Engineer: The target is a fungal phosphoglycerate mutase family protein.

Target sequence: MGWFDDSSDQAQAYEEVTQRPHEAKWSHELIGGAAAYEAAKAYEDHVAQNGHPDEHAQAKEILAGAIGFFVDREVETKGLDFIDREKAKRHAQQQAEEQLNNQYGDRW

Starting minibinder sequence: SNYNFDGMTFDEAYEIISRETSILKAAAKDPNLTSEEARSIIDDAEGLMMAVVRYLDKHRKELTEEEVDKLISSVDSLSSIMIGLYLLLARLNA

All structures and binding outcomes here are computed predictions, not measurements.

With the starting design as baseline, what is the expected outcome of Leu56Tyr in the binder's second helix?

Analyst: Probably improved binding, so this becomes the baseline. Leu56 has no steady contact, whereas tyrosine rests against the target's Trp26, and binder Val53 now meets target Trp26 and Leu30. Better coverage of this hydrophobic patch may outweigh contacts lost by binder Met49 and Val68.

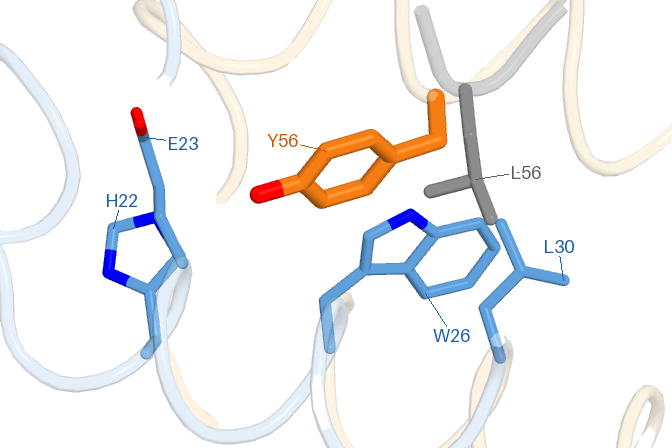
Leu56Tyr near target Trp26 and Leu30, with the old side chain gray, the new one orange and target residues blue. Dashes in these pictures mark polar contacts in a single prediction; a bond that most other predictions lack is treated as absent in the text.

Engineer: Do Arg60Tyr in helix 2, plus Asp76Pro and Ile83Thr in helix 3, raise predicted affinity?

Analyst: No, it is about unchanged, and the baseline stays. Tyr60 trades a salt bridge with target Glu16 for packing on Arg20. Pro76 removes a like charge near target Glu29 but loses hydrogen bonding to Gln95. Thr83 gives up target Ala40 and hydrogen-bonds to Tyr37's backbone. Gains and losses may cancel.

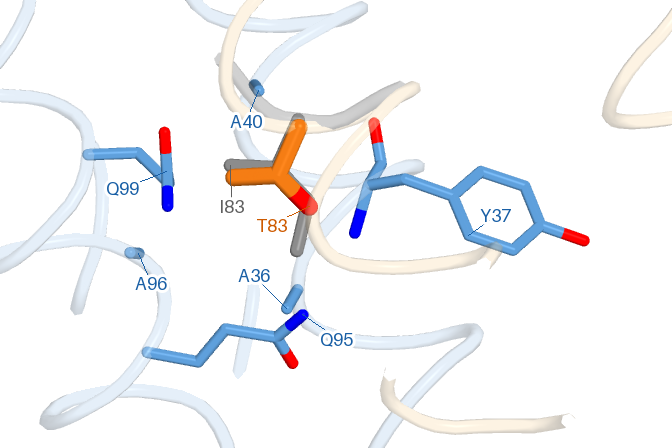
Ile83Thr among target Ala36, Tyr37, Ala40, Gln95, Ala96 and Gln99.

Engineer: Is Glu46Lys, in helix 2, predicted to outperform the baseline?

Analyst: No, it is on par and is not kept. Glutamate's hydrogen bond to target Tyr37 gives way to lysine lying against Trp3, suggesting that the bond is replaceable.

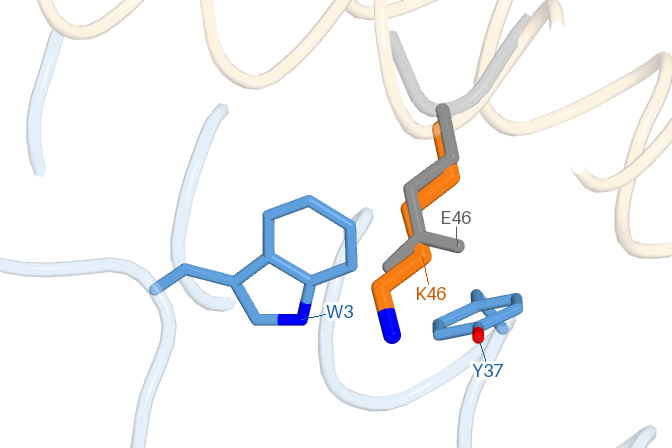
Glu46Lys beside target Trp3 and Tyr37.

Engineer: Does combining Ser18Thr, Tyr56Leu and Ser80Gly, one in each helix, give a tighter or looser predicted binder?

Analyst: Looser, so it is dropped. Position 18 has no steady contact either way. Leu56 does touch target Trp26 here, but binder Val53 loses its hydrophobic contacts, and Gly80 lacks serine's hydrogen bond to target Gln95. Both losses could matter, though no substitution is isolated.

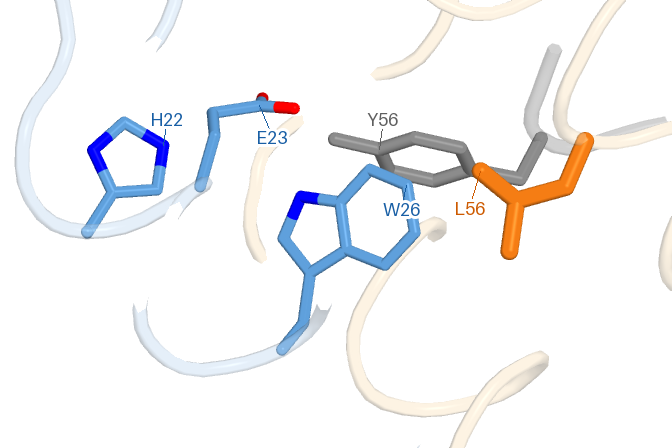
Tyr56Leu near target His22, Glu23 and Trp26.

Engineer: What is the expected outcome of Met49Val in helix 2?

Analyst: Probably unchanged binding, and the baseline stays. Both side chains touch target Trp3, so a shorter hydrophobic group seems sufficient.

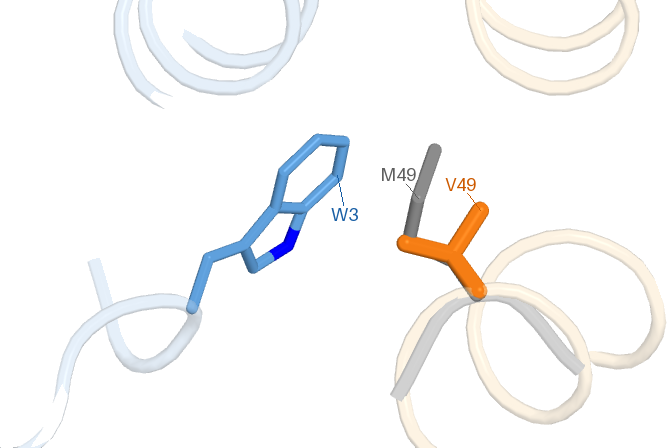
Met49Val beside target Trp3.

Engineer: Is Tyr86His, in helix 3, a predicted gain-of-affinity substitution?

Analyst: Yes, modelled affinity improves, making this the baseline. Tyrosine lies against target Tyr37, Ala40, Lys41 and Glu44. Histidine keeps the first three contacts and hydrogen-bonds to Glu44. The smaller ring may fit more comfortably, and the new bond may help.

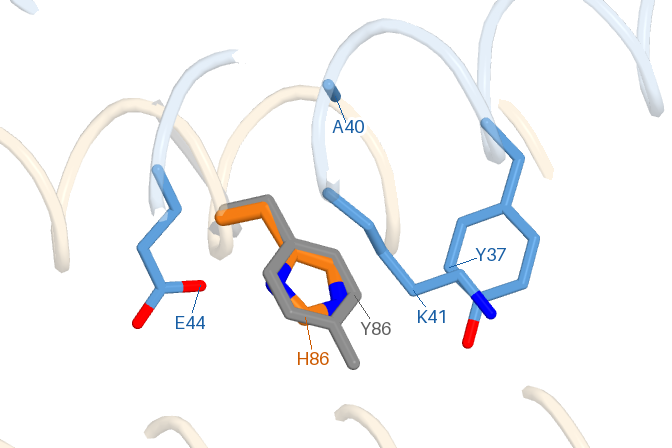
Tyr86His against target Tyr37, Ala40, Lys41 and Glu44.

Engineer: Is Val52Ile, in helix 2, expected to outperform the baseline?

Analyst: No, it underperforms and is discarded. Both residues only graze target Trp26, so their contacts do not explain the decline. Binder Asp57 does come near the like-charged target Asp5, but that link is uncertain.

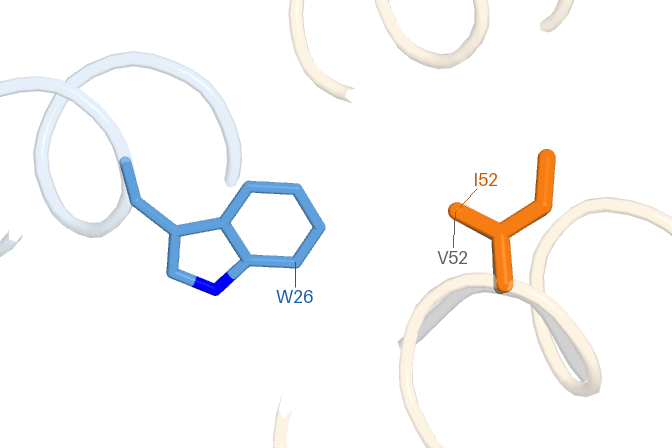
Val52Ile near target Trp26.

Engineer: Is Ala90Met, late in helix 3, a tighter or looser binder in the predictions?

Analyst: Much looser, so alanine stays. It nestles against target Tyr43, Glu44 and Val47. Methionine also reaches Tyr104, but binder Arg39 loses its salt bridge to target Glu44, and binder His86 loses target Ala40. The longer side chain probably disturbs a close fit.

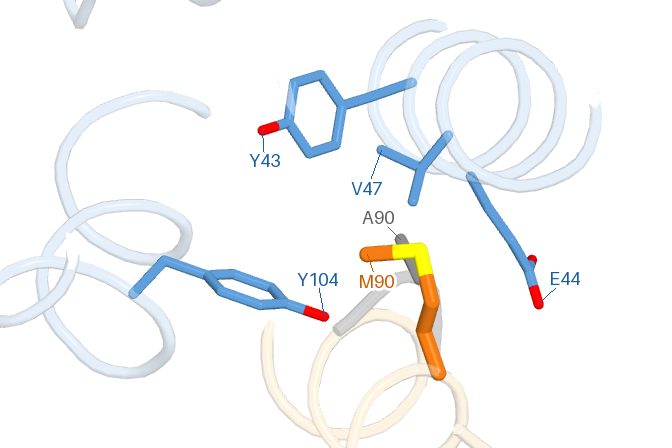
Ala90Met among target Tyr43, Glu44, Val47 and Tyr104.

Engineer: What is the expected outcome of Ala90Tyr?

Analyst: Probably greatly diminished binding, and it is dropped. The complex cannot be modelled with confidence, so tyrosine's contacts are unknown. Together with methionine, it suggests there is little room beside target Tyr43, Glu44 and Val47.

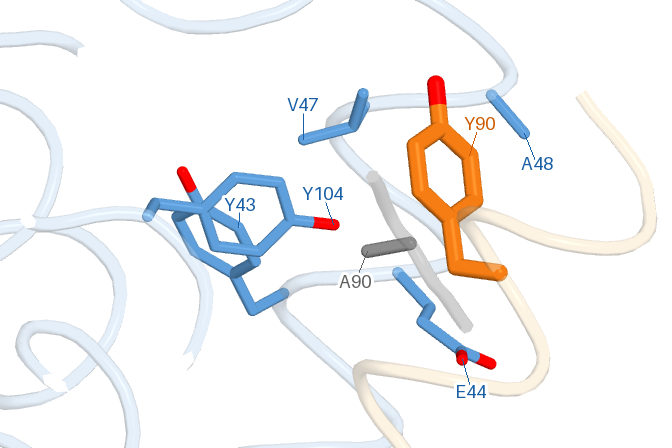
Ala90Tyr near target Tyr43, Glu44, Val47 and Tyr104.

Engineer: Does Lys61Leu, in helix 2, raise predicted affinity?

Analyst: No, it is about the same, so lysine remains. Lysine only brushes target Arg20, and leucine only brushes Glu16 and Arg20. This peripheral position apparently contributes little.

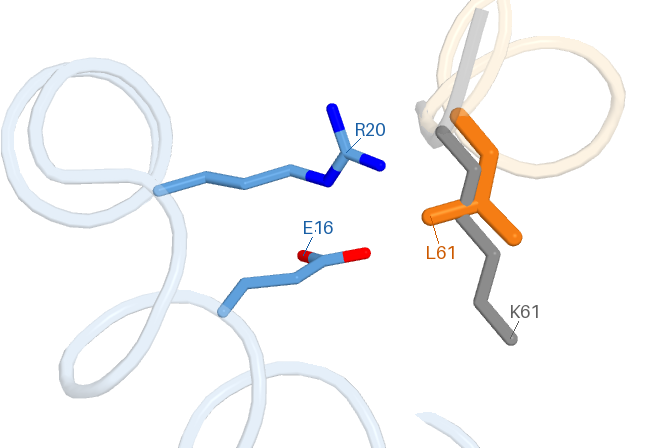
Lys61Leu near target Glu16 and Arg20.

Engineer: Is Ser79Gly, in helix 3, predicted to outperform the baseline?

Analyst: No, it underperforms and is not kept. Serine touches target Trp3 and Gly33 and hydrogen-bonds to Gln95, while glycine hardly reaches Gln95. Losing those contacts is a plausible cause, and glycine also tends to destabilize helices.

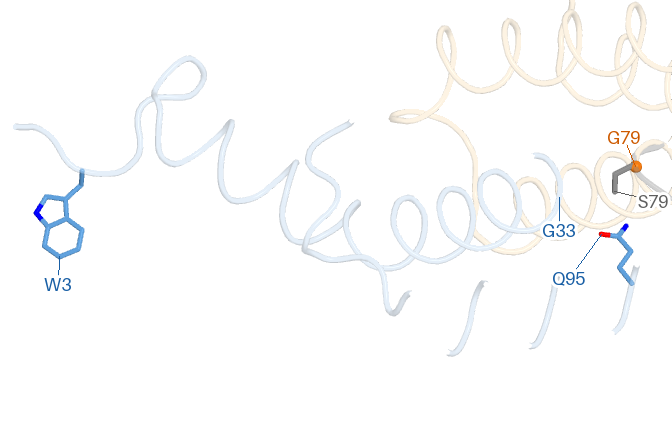
Ser79Gly near target Trp3, Gly33 and Gln95.

Engineer: Is His86Trp expected to bind more tightly or more loosely than the baseline?

Analyst: Far more loosely, so histidine stays. Tryptophan touches the same target residues but lacks the hydrogen bond to Glu44. Binder Met49 and Met82 also lose target Trp3, and binder Leu89 loses Glu44. The double ring is probably too bulky here.

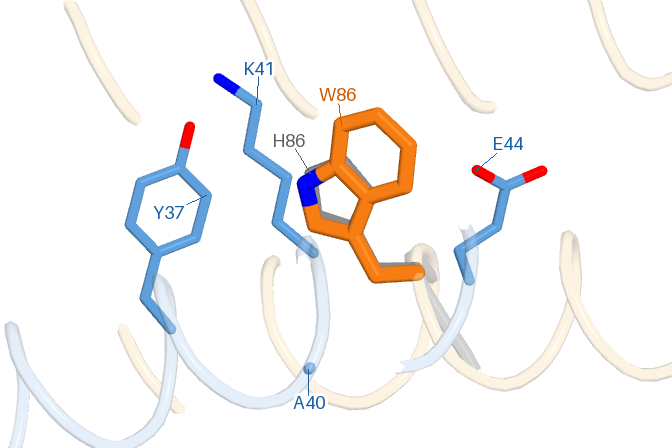
His86Trp against target Tyr37, Ala40, Lys41 and Glu44.

Engineer: What is expected from Ile42Trp and Asp57Ser in helix 2, together with Leu87Ala in helix 3?

Analyst: Probably much weaker binding, and the variant is dropped. No reliable bound arrangement emerges. In the baseline, Ile42 grazes target Tyr37, Asp57 touches Asp9, and Leu87 sits among Ala40, Tyr43, Leu63, Gln99 and Leu100. Emptying that largely hydrophobic pocket is a likely cost, but the other substitutions could contribute.

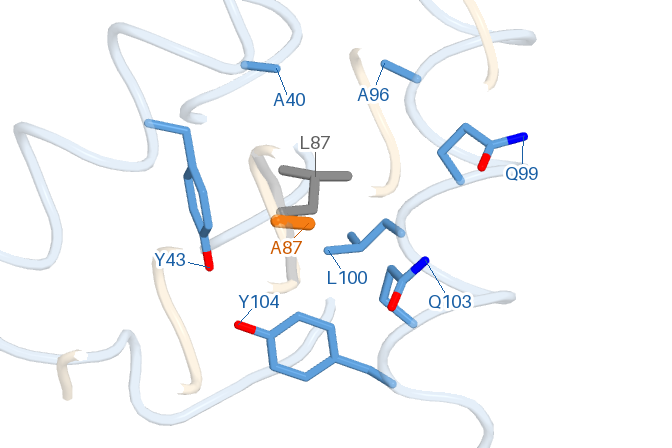
Leu87Ala, with the variant laid onto the baseline's pose, near target Ala40, Tyr43, Gln99 and Leu100.

Engineer: Is Lys58Asn, in helix 2, a predicted gain-of-affinity substitution?

Analyst: No, modelled affinity is about unchanged, as fits a position where neither residue steadily touches the target. The baseline stays.

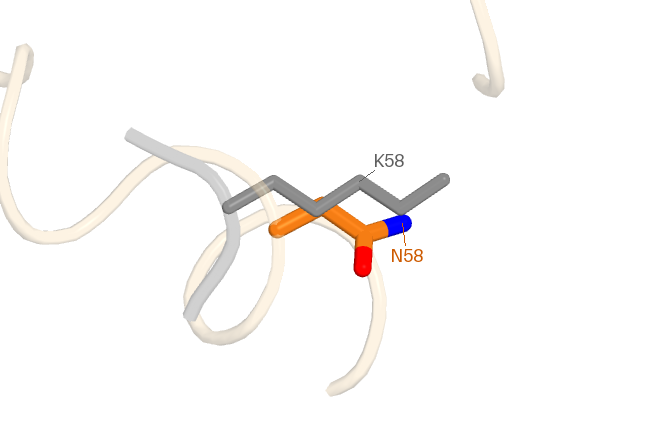
Lys58Asn, with no target residue close enough to be drawn.

Engineer: Are Ser77Ala, His86Ile and Leu87Phe, all in helix 3, together predicted to outperform the baseline?

Analyst: Yes, and all three carry forward. Position 77 makes no steady contact, though alanine favors helices. Ile86 keeps histidine's target neighbors, replacing the Glu44 hydrogen bond with packing. Phe87 retains leucine's contacts and adds target Ala96 and Gln103. Fuller pocket filling may outweigh the hydrogen bonds lost here and at binder Glu46 and Asp76, but no single substitution can take the credit.

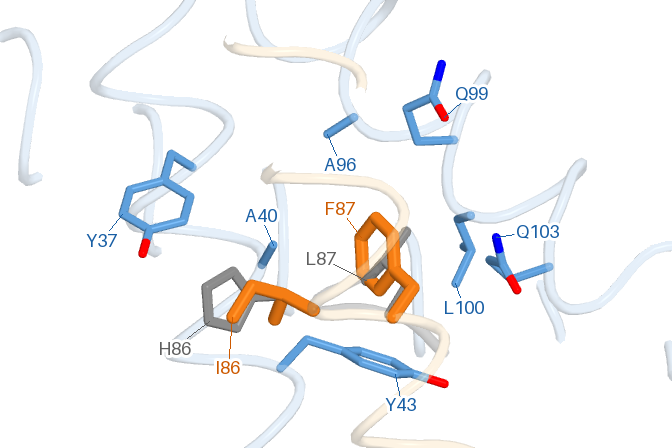
Leu87Phe and His86Ile against target Tyr37, Ala40, Tyr43, Ala96, Gln99, Leu100 and Gln103.

Engineer: Relative to that baseline, is Tyr56Glu a tighter or looser predicted binder?

Analyst: Neither, so tyrosine stays. Glutamate still lies against target Trp26 and adds a hydrogen bond to it, perhaps offsetting the like charge of nearby Glu23. An aromatic ring is apparently not essential here.

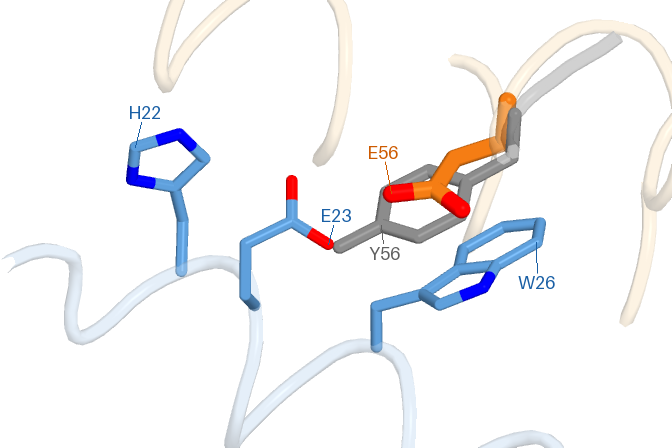
Tyr56Glu near target His22, Glu23 and Trp26.

Engineer: What is the expected outcome of Glu65Ile, early in helix 3?

Analyst: Probably unchanged binding, and it is not kept. Glutamate rests on target His22, which isoleucine scarcely reaches, so that contact seems dispensable.

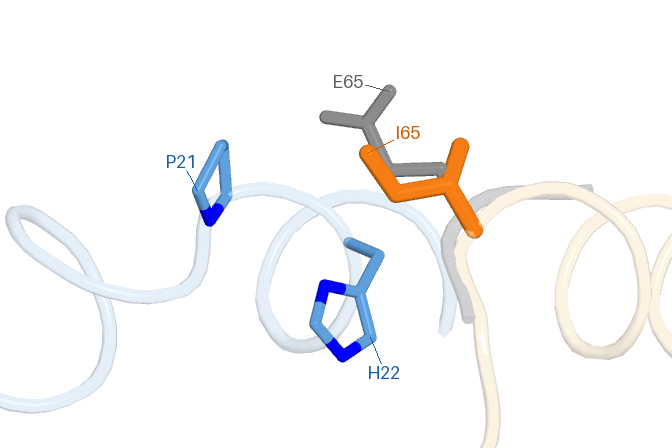
Glu65Ile near target Pro21 and His22.

Engineer: Which design is best overall?

Analyst: The one carrying Leu56Tyr, Ser77Ala, Tyr86Ile and Leu87Phe. It is predicted to bind far better than the start, with a confidently modelled interface.

Final sequence: SNYNFDGMTFDEAYEIISRETSILKAAAKDPNLTSEEARSIIDDAEGLMMAVVRYYDKHRKELTEEEVDKLISSVDALSSIMIGLIFLLARLNA

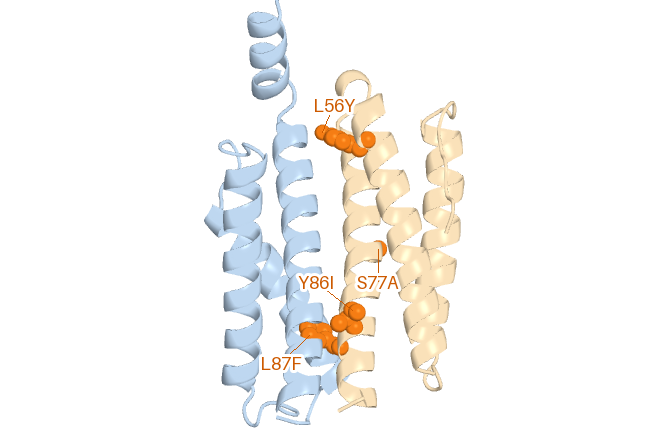
The whole final complex, with the target pale blue, the binder pale orange and side chains that differ from the start as orange spheres.

Engineer: What does this target want from a binder?

Analyst: The predictions favor a long helix joining two largely hydrophobic patches. At one, binder Val53, Tyr56, Leu71, Ile72 and Val75 cover target Trp26, with glutamate also tolerated at 56. At the other, binder Met82 and Ile83 meet target Tyr37, and a large hydrophobic residue at 87, phenylalanine in the best design, fills the pocket by target Tyr43, Leu63 and Leu100. Binder position 86 suits a medium side chain such as histidine or isoleucine, and 90 a small one, alanine.

Between the patches, binder Ser79 and Ser80 hydrogen-bond to target Gln95. At the rim, binder Arg60 pairs with target Glu16 and Glu23, and binder Asp69 with target Lys25. The substitutions tried at binder positions 46, 49, 58, 61 and 65 make little predicted difference.

The predictions disfavor bulk at 90, tryptophan at 86, glycine at 79 and isoleucine at 52. Alanine at 87 and glycine at 80 are also suspect, though each appears only alongside other substitutions.